# Mutations in a minibinder against a DUF4760 domain-containing protein

The target is a DUF4760 domain-containing protein from an unclassified Cryobacterium. Its site is a mostly helical surface bearing aromatic, polar and charged side chains. All structures and effects described here are computed, and none is measured.

Target sequence: MELQMNLDWGDFPTWLGSSGALVAACLAGIISLQLRSRERKQAISSIHIDLTTGETAQARNVIGTVLYATDGLDLVGQREAISALFKLYWAVQRAQNTYRVYRLDAAAPGKMQGQEEFFLSWNFRELVENIVTFHRDYGERLHIKDEDAWNSFEERLRAGYPDLFNEFLASSAEG

Starting 63-residue binder: MKKKLLKKIIQIIEGYKFKKGKGKPVNYLNVILLVDKYDIDKKSFRKIYYNNTDIFKELGVFQ

Co-folded model of the target and the binder:
């Protein structure tokens, strides 16, 4: 009457259970990788926003004006220029701390890492170049040459970004 | 100021924005990389940029 399909289900339920467990493990692994990828994207976007908006963007504009505009230091003033420089030191530190955390957690395939590192590297390079240039050209004049903030910045740069260190800081060794 | 260089940079940025098809804001860093392709020295570009920030804001260039 209520006749089920007369199959030998002894092995079928067992392999279904094993296959289901394997599929669940694969899905959990895929979901975990997707979550890490999303978190990494969000972290990189957050660093980019931090470096290009708000207080940091204003400080970058101040330093850029001092370095590159005609009579830029006179337009900005010494107090404002020094304040902006310290804000950039802090911005670099925040960016480095965040990037280190998510870079260590970045198990995602190289597609996202390559693109994200490219944008971060170039954005960060501009920031570092301006900080180093400002310190070199105005450090003695503004009495900020040997500050702890600079020494800490230099140490973090050497440890975290040795290529930038070699390009901007070490290349003046012969002079 | 070098008005010829300023005009050239404006044309390069406008061409880039037209090619992208939207007139959307352009990140300042992308502009530096863009002008490098046209053999414009980065320091020269920075001098033009920071002496004409009002013009570049109207072009939609932001940090």
């Amino acid at each position: 009457m209520e006749l089920q399909m007369n199959l030998d289900w002894g092995d079928f339920p067992t392999w279904l259970g094993s296959s289901g467990a394997l599929v669940a493990a694969c899905l959990a692994g895929i979901i975990s990788l997707q979550l890490r990828s999303r978190e990494r994207k969000q972290a990189i976007s957050s660093i980019h926003i931090d470096l290009t908006t708000g207080e940091t963007a204003q400080a970058r504009n101040v330093i850029g004006t001092v370095l590159y505009a005609t009579d830029g230091l006179d337009l900005v003033g010494q107090r404002e220029a020094i304040s902006a420089l310290f804000k950039l030191y802090w911005a670099v530190q925040r960016a480095q701390n965040t990037y280190r955390v998510y870079r260590l957690d970045a198990a995602a395939p190289g597609k996202m890492q390559g693109q994200e590192e490219f944008f971060l590297s170039w954005n960060f390079r501009e920031l570092v170049e301006n900080i180093v240039t400002f310190h070199r050209d105005y450090g003695e004049r503004l009495h900020i040459k040997d500050e702890d903030a600079w020494n800490s910045f230099e140490e973090r740069l050497r440890a975290g970004y040795p290529d930038l260190f070699n390009e901007f800081l070490a290349s003046s060794a012969e002079g | 100021m070098k008005k010829k260089l300023l005009k050239k940079i404006i044309q390069i940025i406008e061409g880039y924005k037209f090619k992208k098809g939207k007139g959307k804001p352009v990140n300042y860093l992308n502009v530096i990389l863009l002008v490098d392709k046209y053999d414009i020295d980065k320091k020269s570009f920075r001098k033009i940029y920071y002496n004409n920030t009002d013009i570049f804001k109207e072009l939609g260039v932001f940090q």

Each trial mutates the incumbent, the best design so far, and is compared with it.

## 1. p.Lys43Arg

In the binder's third helix, p.Lys43Arg has a neutral predicted influence on binding. Lysine makes no persistent target contact, and arginine keeps the positive charge while only grazing target Tyr68. The starting design remains the incumbent.

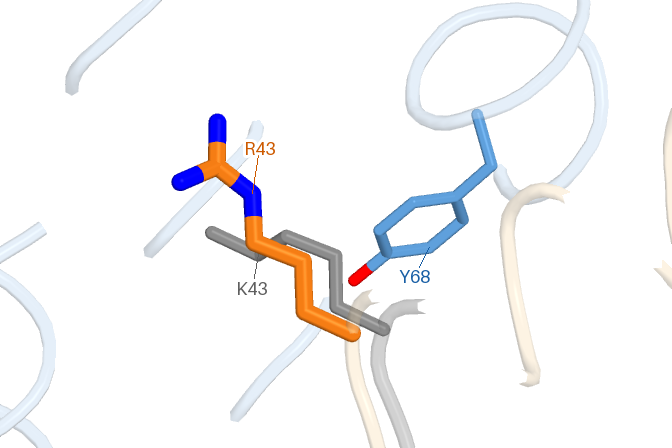
p.Lys43Arg beside target Tyr68, with the old side chain gray, the new one orange and the target blue. Dashes in these pictures mark polar contacts in a single prediction; the discussion ignores those that don't recur across predictions.

## 2. p.Tyr50Arg

The p.Tyr50Arg substitution sharply reduces predicted affinity and is discarded. From helix 3, tyrosine lies against target Asn61, Gly64, Thr65 and Tyr68, whereas the variant cannot be placed reliably. A flexible, charged chain probably cannot replace a flat ring over the space left by glycine.

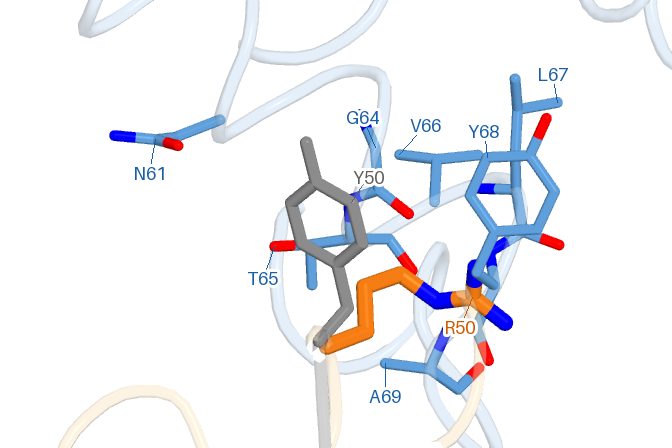
p.Tyr50Arg overlaid on the earlier pose, near target Asn61, Gly64, Thr65 and Tyr68.

## 3. p.Lys47Arg and p.Gln63Asp

Together, p.Lys47Arg and p.Gln63Asp weaken predicted binding and are dropped. Position 47, in helix 3, still touches target Tyr68. At the binder's C-terminus, aspartate retains glutamine's hydrogen bond to target Asn61 but loses its packing against Thr52, Ala57 and Asn61. Binder Ile32 gains contact with target Trp122. The shorter reach at 63 may be the cost, but neither mutation is isolated.

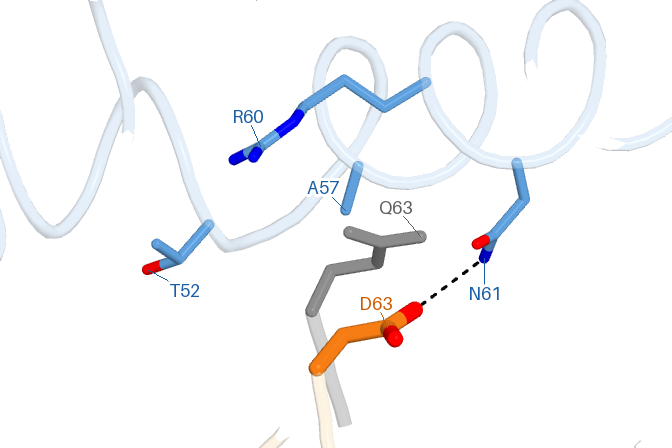
p.Gln63Asp with target Thr52, Ala57, Arg60 and Asn61.

## 4. p.Arg46Pro and p.Lys47Val

The variant with p.Arg46Pro and p.Lys47Val shows a large predicted affinity loss and is rejected. Both original residues rest against target Tyr68, and Arg46 also hydrogen-bonds to it and forms salt bridges with Glu126 and Glu129. No dependable pose emerges for the variant. Proline may distort helix 3, although valine, also a poor helix former, could contribute.

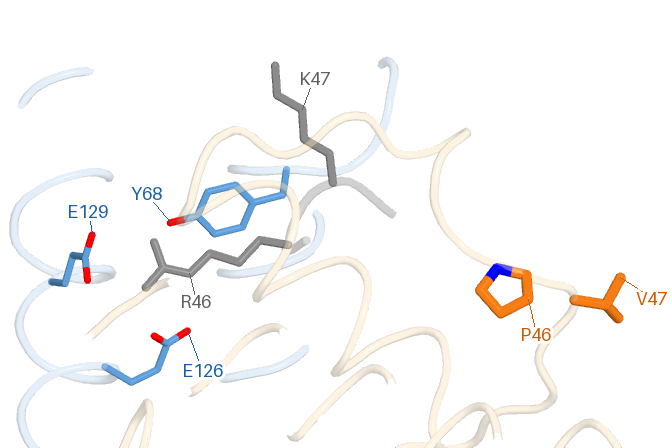
p.Arg46Pro and p.Lys47Val overlaid on the earlier pose, with target Tyr68, Glu126 and Glu129.

## 5. p.Ile48Val

Within helix 3, p.Ile48Val neither favors nor disfavors predicted binding. Neither side chain engages the target consistently, so removing a methyl group appears to matter little. The incumbent stands.

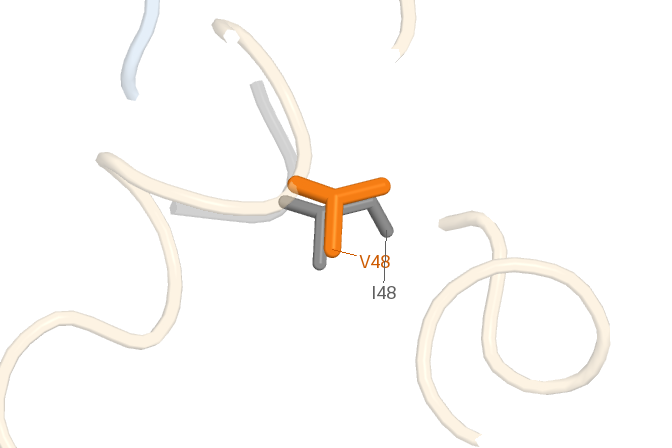
p.Ile48Val, with no target residue close enough to draw.

## 6. p.Tyr49Val and p.Gln63Ala

The p.Tyr49Val and p.Gln63Ala substitutions reduce predicted affinity and are not kept. Tyr49, in helix 3, only brushes target Asn61, while Gln63 hydrogen-bonds to that residue and also contacts Thr52 and Ala57. The variant's placement is uncertain. Alanine cannot supply the amide's hydrogen bond, but losing the ring at 49 may also matter.

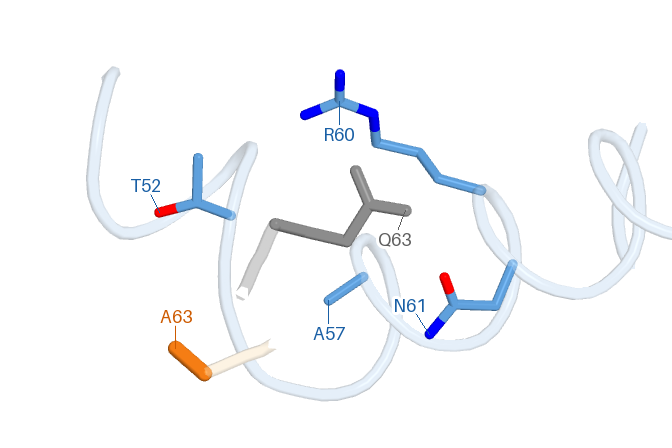
p.Gln63Ala overlaid on the earlier pose, with target Thr52, Ala57, Arg60 and Asn61.

## 7. p.Gly15Asp

The p.Gly15Asp mutation leaves predicted binding about as it is. This helix 1 position has no lasting target contact before or after, so the added charge has no evident partner there. The incumbent is unchanged.

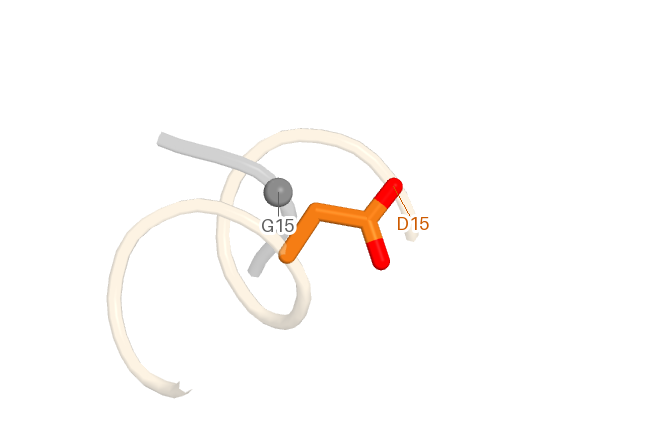
p.Gly15Asp, with no target residue within drawing range.

## 8. p.Tyr50Trp

Variant p.Tyr50Trp gives a large loss in predicted affinity and is discarded. Tyrosine's fit against target Asn61, Gly64, Thr65 and Tyr68 gives way to an unreliable pose. Together with the arginine result, this suggests that the patch selects for tyrosine's size and shape, and that aromatic character alone is insufficient.

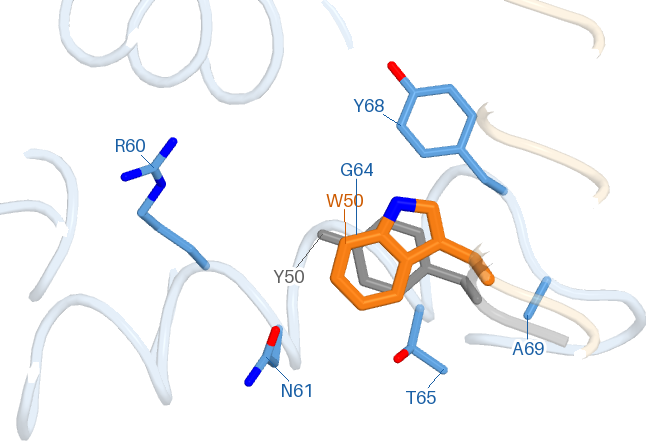
p.Tyr50Trp near target Asn61, Gly64, Thr65 and Tyr68.

## 9. p.Leu29Val and p.Lys43Arg

In combination, p.Leu29Val and p.Lys43Arg favor binding in the model, and both enter the incumbent. Valine, in helix 2, preserves leucine's contacts with target Trp122 and Asn123, while Arg43 makes no stable contact. The neutral result for p.Lys43Arg alone points toward a better fit for the compact valine. However, valine is not tested alone, and the contacts do not explain the gain.

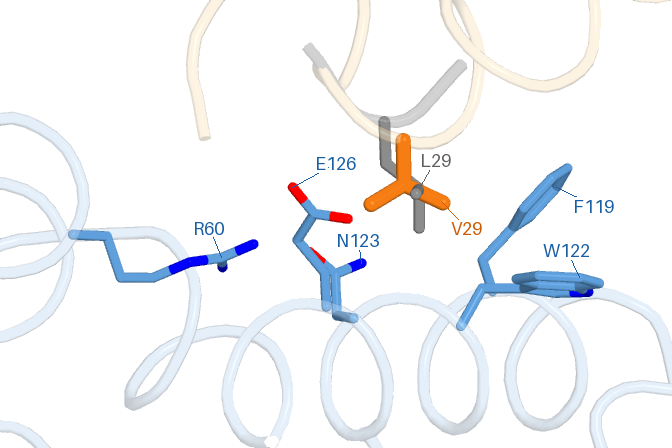
p.Leu29Val with target Phe119, Trp122, Asn123 and Glu126.

## 10. p.Leu33Pro

The p.Leu33Pro substitution lowers predicted affinity and is dropped. Like leucine, proline meets target Phe118, Phe119 and Trp122, but other contacts shift. Binder Val29 exchanges target Trp122 for Thr52, and binder Lys42 loses its salt bridge to target Glu129 while gaining contact with Trp122. Lacking a backbone NH, proline plausibly bends helix 2 and reseats the binder.

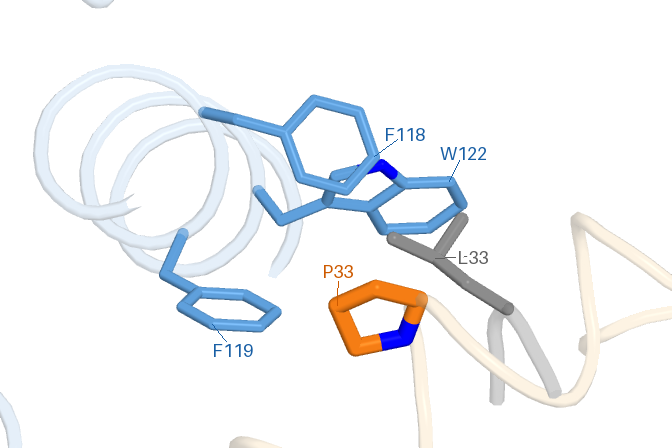
p.Leu33Pro against target Phe118, Phe119 and Trp122.

## 11. p.Asn51Gln

The effect of p.Asn51Gln is to weaken predicted binding greatly, and it is rejected. From helix 3, asparagine hydrogen-bonds to the backbone of target Tyr68 and Thr70 and nestles against Ala69. Glutamine keeps only the Thr70 bond, although binder Lys42 and Arg46 gain packing against target Trp122 and Glu126, respectively. The extra methylene probably pushes the amide out of register with the target backbone.

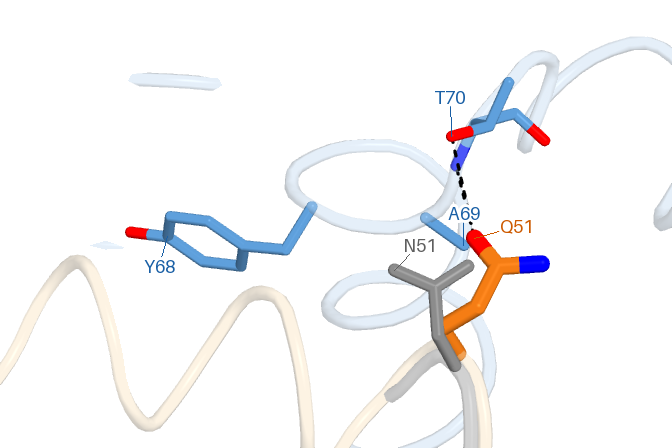
p.Asn51Gln with target Tyr68, Ala69 and Thr70.

## 12. p.Arg43Phe and p.Arg46Glu

The variant carrying p.Arg43Phe and p.Arg46Glu shows a steep predicted affinity loss and is set aside. Arg43 has no regular target partner, whereas Arg46 engages target Tyr68, Glu126 and Glu129. The variant has no trustworthy pose. Repulsion between the new glutamate and the target's acidic pair is a likely cause, though the phenylalanine cannot be excluded.

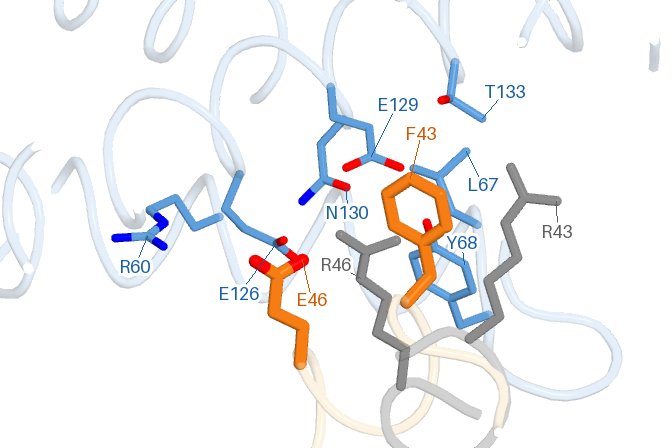
p.Arg43Phe and p.Arg46Glu overlaid on the earlier pose, near target Tyr68, Glu126 and Glu129.

## 13. p.Ile13Val

Within helix 1, p.Ile13Val favors predicted binding and joins the incumbent. Neither residue holds a contact with the target, so the interface offers no explanation. An effect on the binder's internal packing is possible.

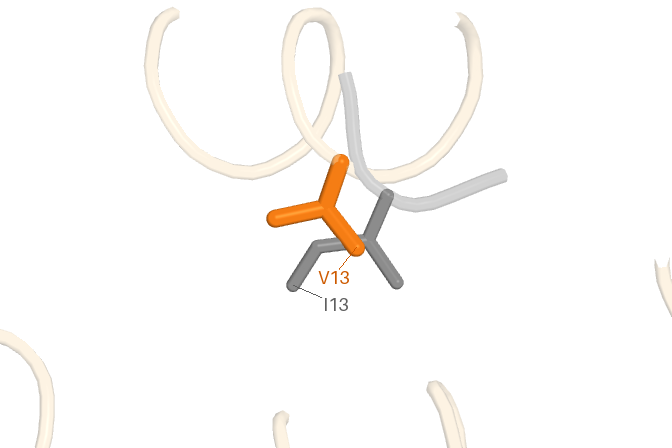
p.Ile13Val, with no target residue near enough to show.

## 14. p.Tyr28Ala and p.Ile32Val

The p.Tyr28Ala and p.Ile32Val substitutions greatly reduce predicted affinity and are discarded. In helix 2, Tyr28 leans on target Glu126 and Ile32 skims it, but neither smaller replacement stays in touch with the target. Binder Val29 and Asn30 lose contact with target Asn123 and Phe119, respectively, and binder Gln63 loses its hydrogen bond to target Arg60. Binder Lys42 gains a salt bridge to Glu126. The combined loss of bulk seems to loosen helix 2's seating.

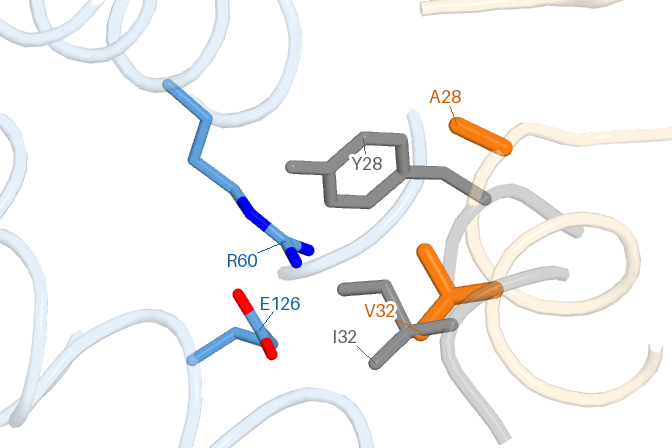
p.Tyr28Ala and p.Ile32Val with target Arg60 and Glu126.

## 15. p.Gln63Thr

The p.Gln63Thr mutation weakens modelled binding and is not retained. In the incumbent, glutamine contacts target Ala57, Arg60 and Asn61, hydrogen-bonding to the latter two. Threonine keeps only the interactions with Asn61. As with the aspartate and alanine variants, a shorter side chain appears unable to span this patch.

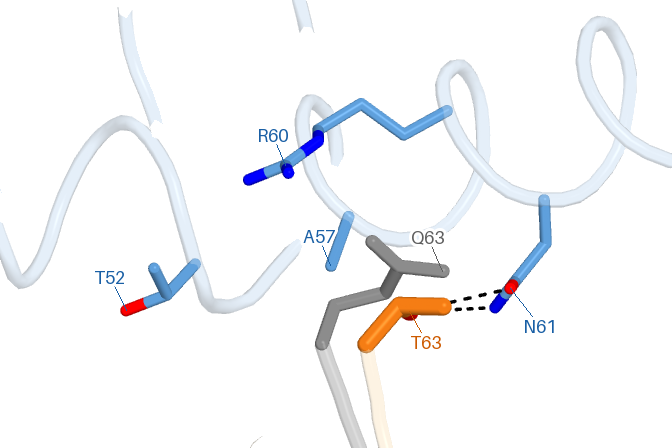
p.Gln63Thr with target Thr52, Ala57, Arg60 and Asn61.

## 16. p.Arg46Ala and p.Lys47Ile

The variant with p.Arg46Ala and p.Lys47Ile gives a predicted affinity gain and becomes the incumbent. Both new side chains sit against target Tyr68. Position 46 gives up its hydrogen bond and salt bridges, while binder Lys42 gains a salt bridge to target Glu126. Nonpolar packing on the ring, with Lys42 serving the acidic pair, may more than compensate, but neither mutation can be credited alone. Arg46 is therefore replaceable here, and alanine brings neither proline's helix strain nor glutamate's negative charge.

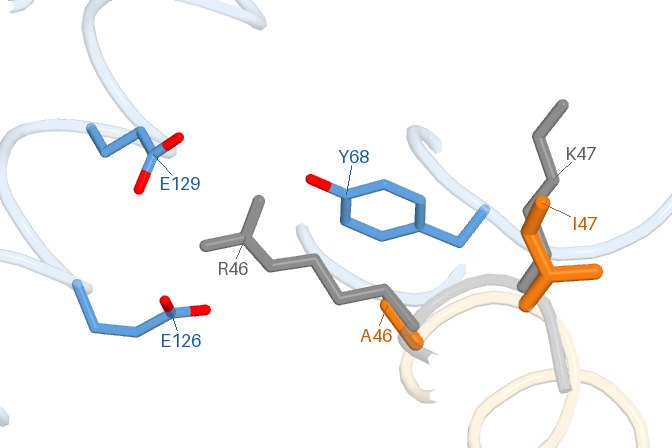
p.Arg46Ala and p.Lys47Ile with target Tyr68, Glu126 and Glu129.

## The final design and what the target favors

The best design carries p.Ile13Val, p.Leu29Val, p.Lys43Arg, p.Arg46Ala and p.Lys47Ile. Its predicted binding is far better than that of the starting design, and its interface is modelled with confidence.

Final sequence: MKKKLLKKIIQIVEGYKFKKGKGKPVNYVNVILLVDKYDIDKRSFAIIYYNNTDIFKELGVFQ

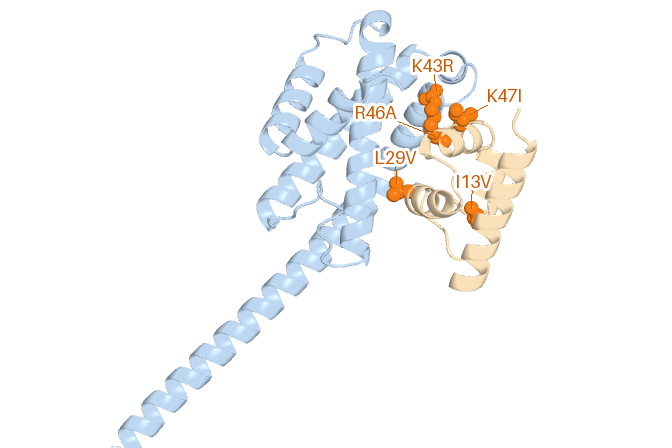
The final complex, with the target pale blue, the binder pale orange and the side chains that differ from the start as orange spheres.

On helix 3, the predictions favor tyrosine at binder position 50, over target Gly64, and the short amide of Asn51 against the backbone of target Tyr68 and Thr70. They favor nonpolar Ala46 and Ile47 together against Tyr68, with the positive charge of Lys42 meeting target Glu126 and Glu129.

On helix 2, they favor hydrophobic Val29 and Leu33 against the target's Phe118, Phe119 and Trp122 patch, with bulk retained across positions 28 and 32. At the C-terminus, they favor the long, neutral amide of Gln63, which reaches target Arg60 and Asn61.

The predictions argue against proline in the contacting helices, arginine or tryptophan at 50, a longer amide at 51, a shorter residue at 63 and, less certainly, negative charge at 46.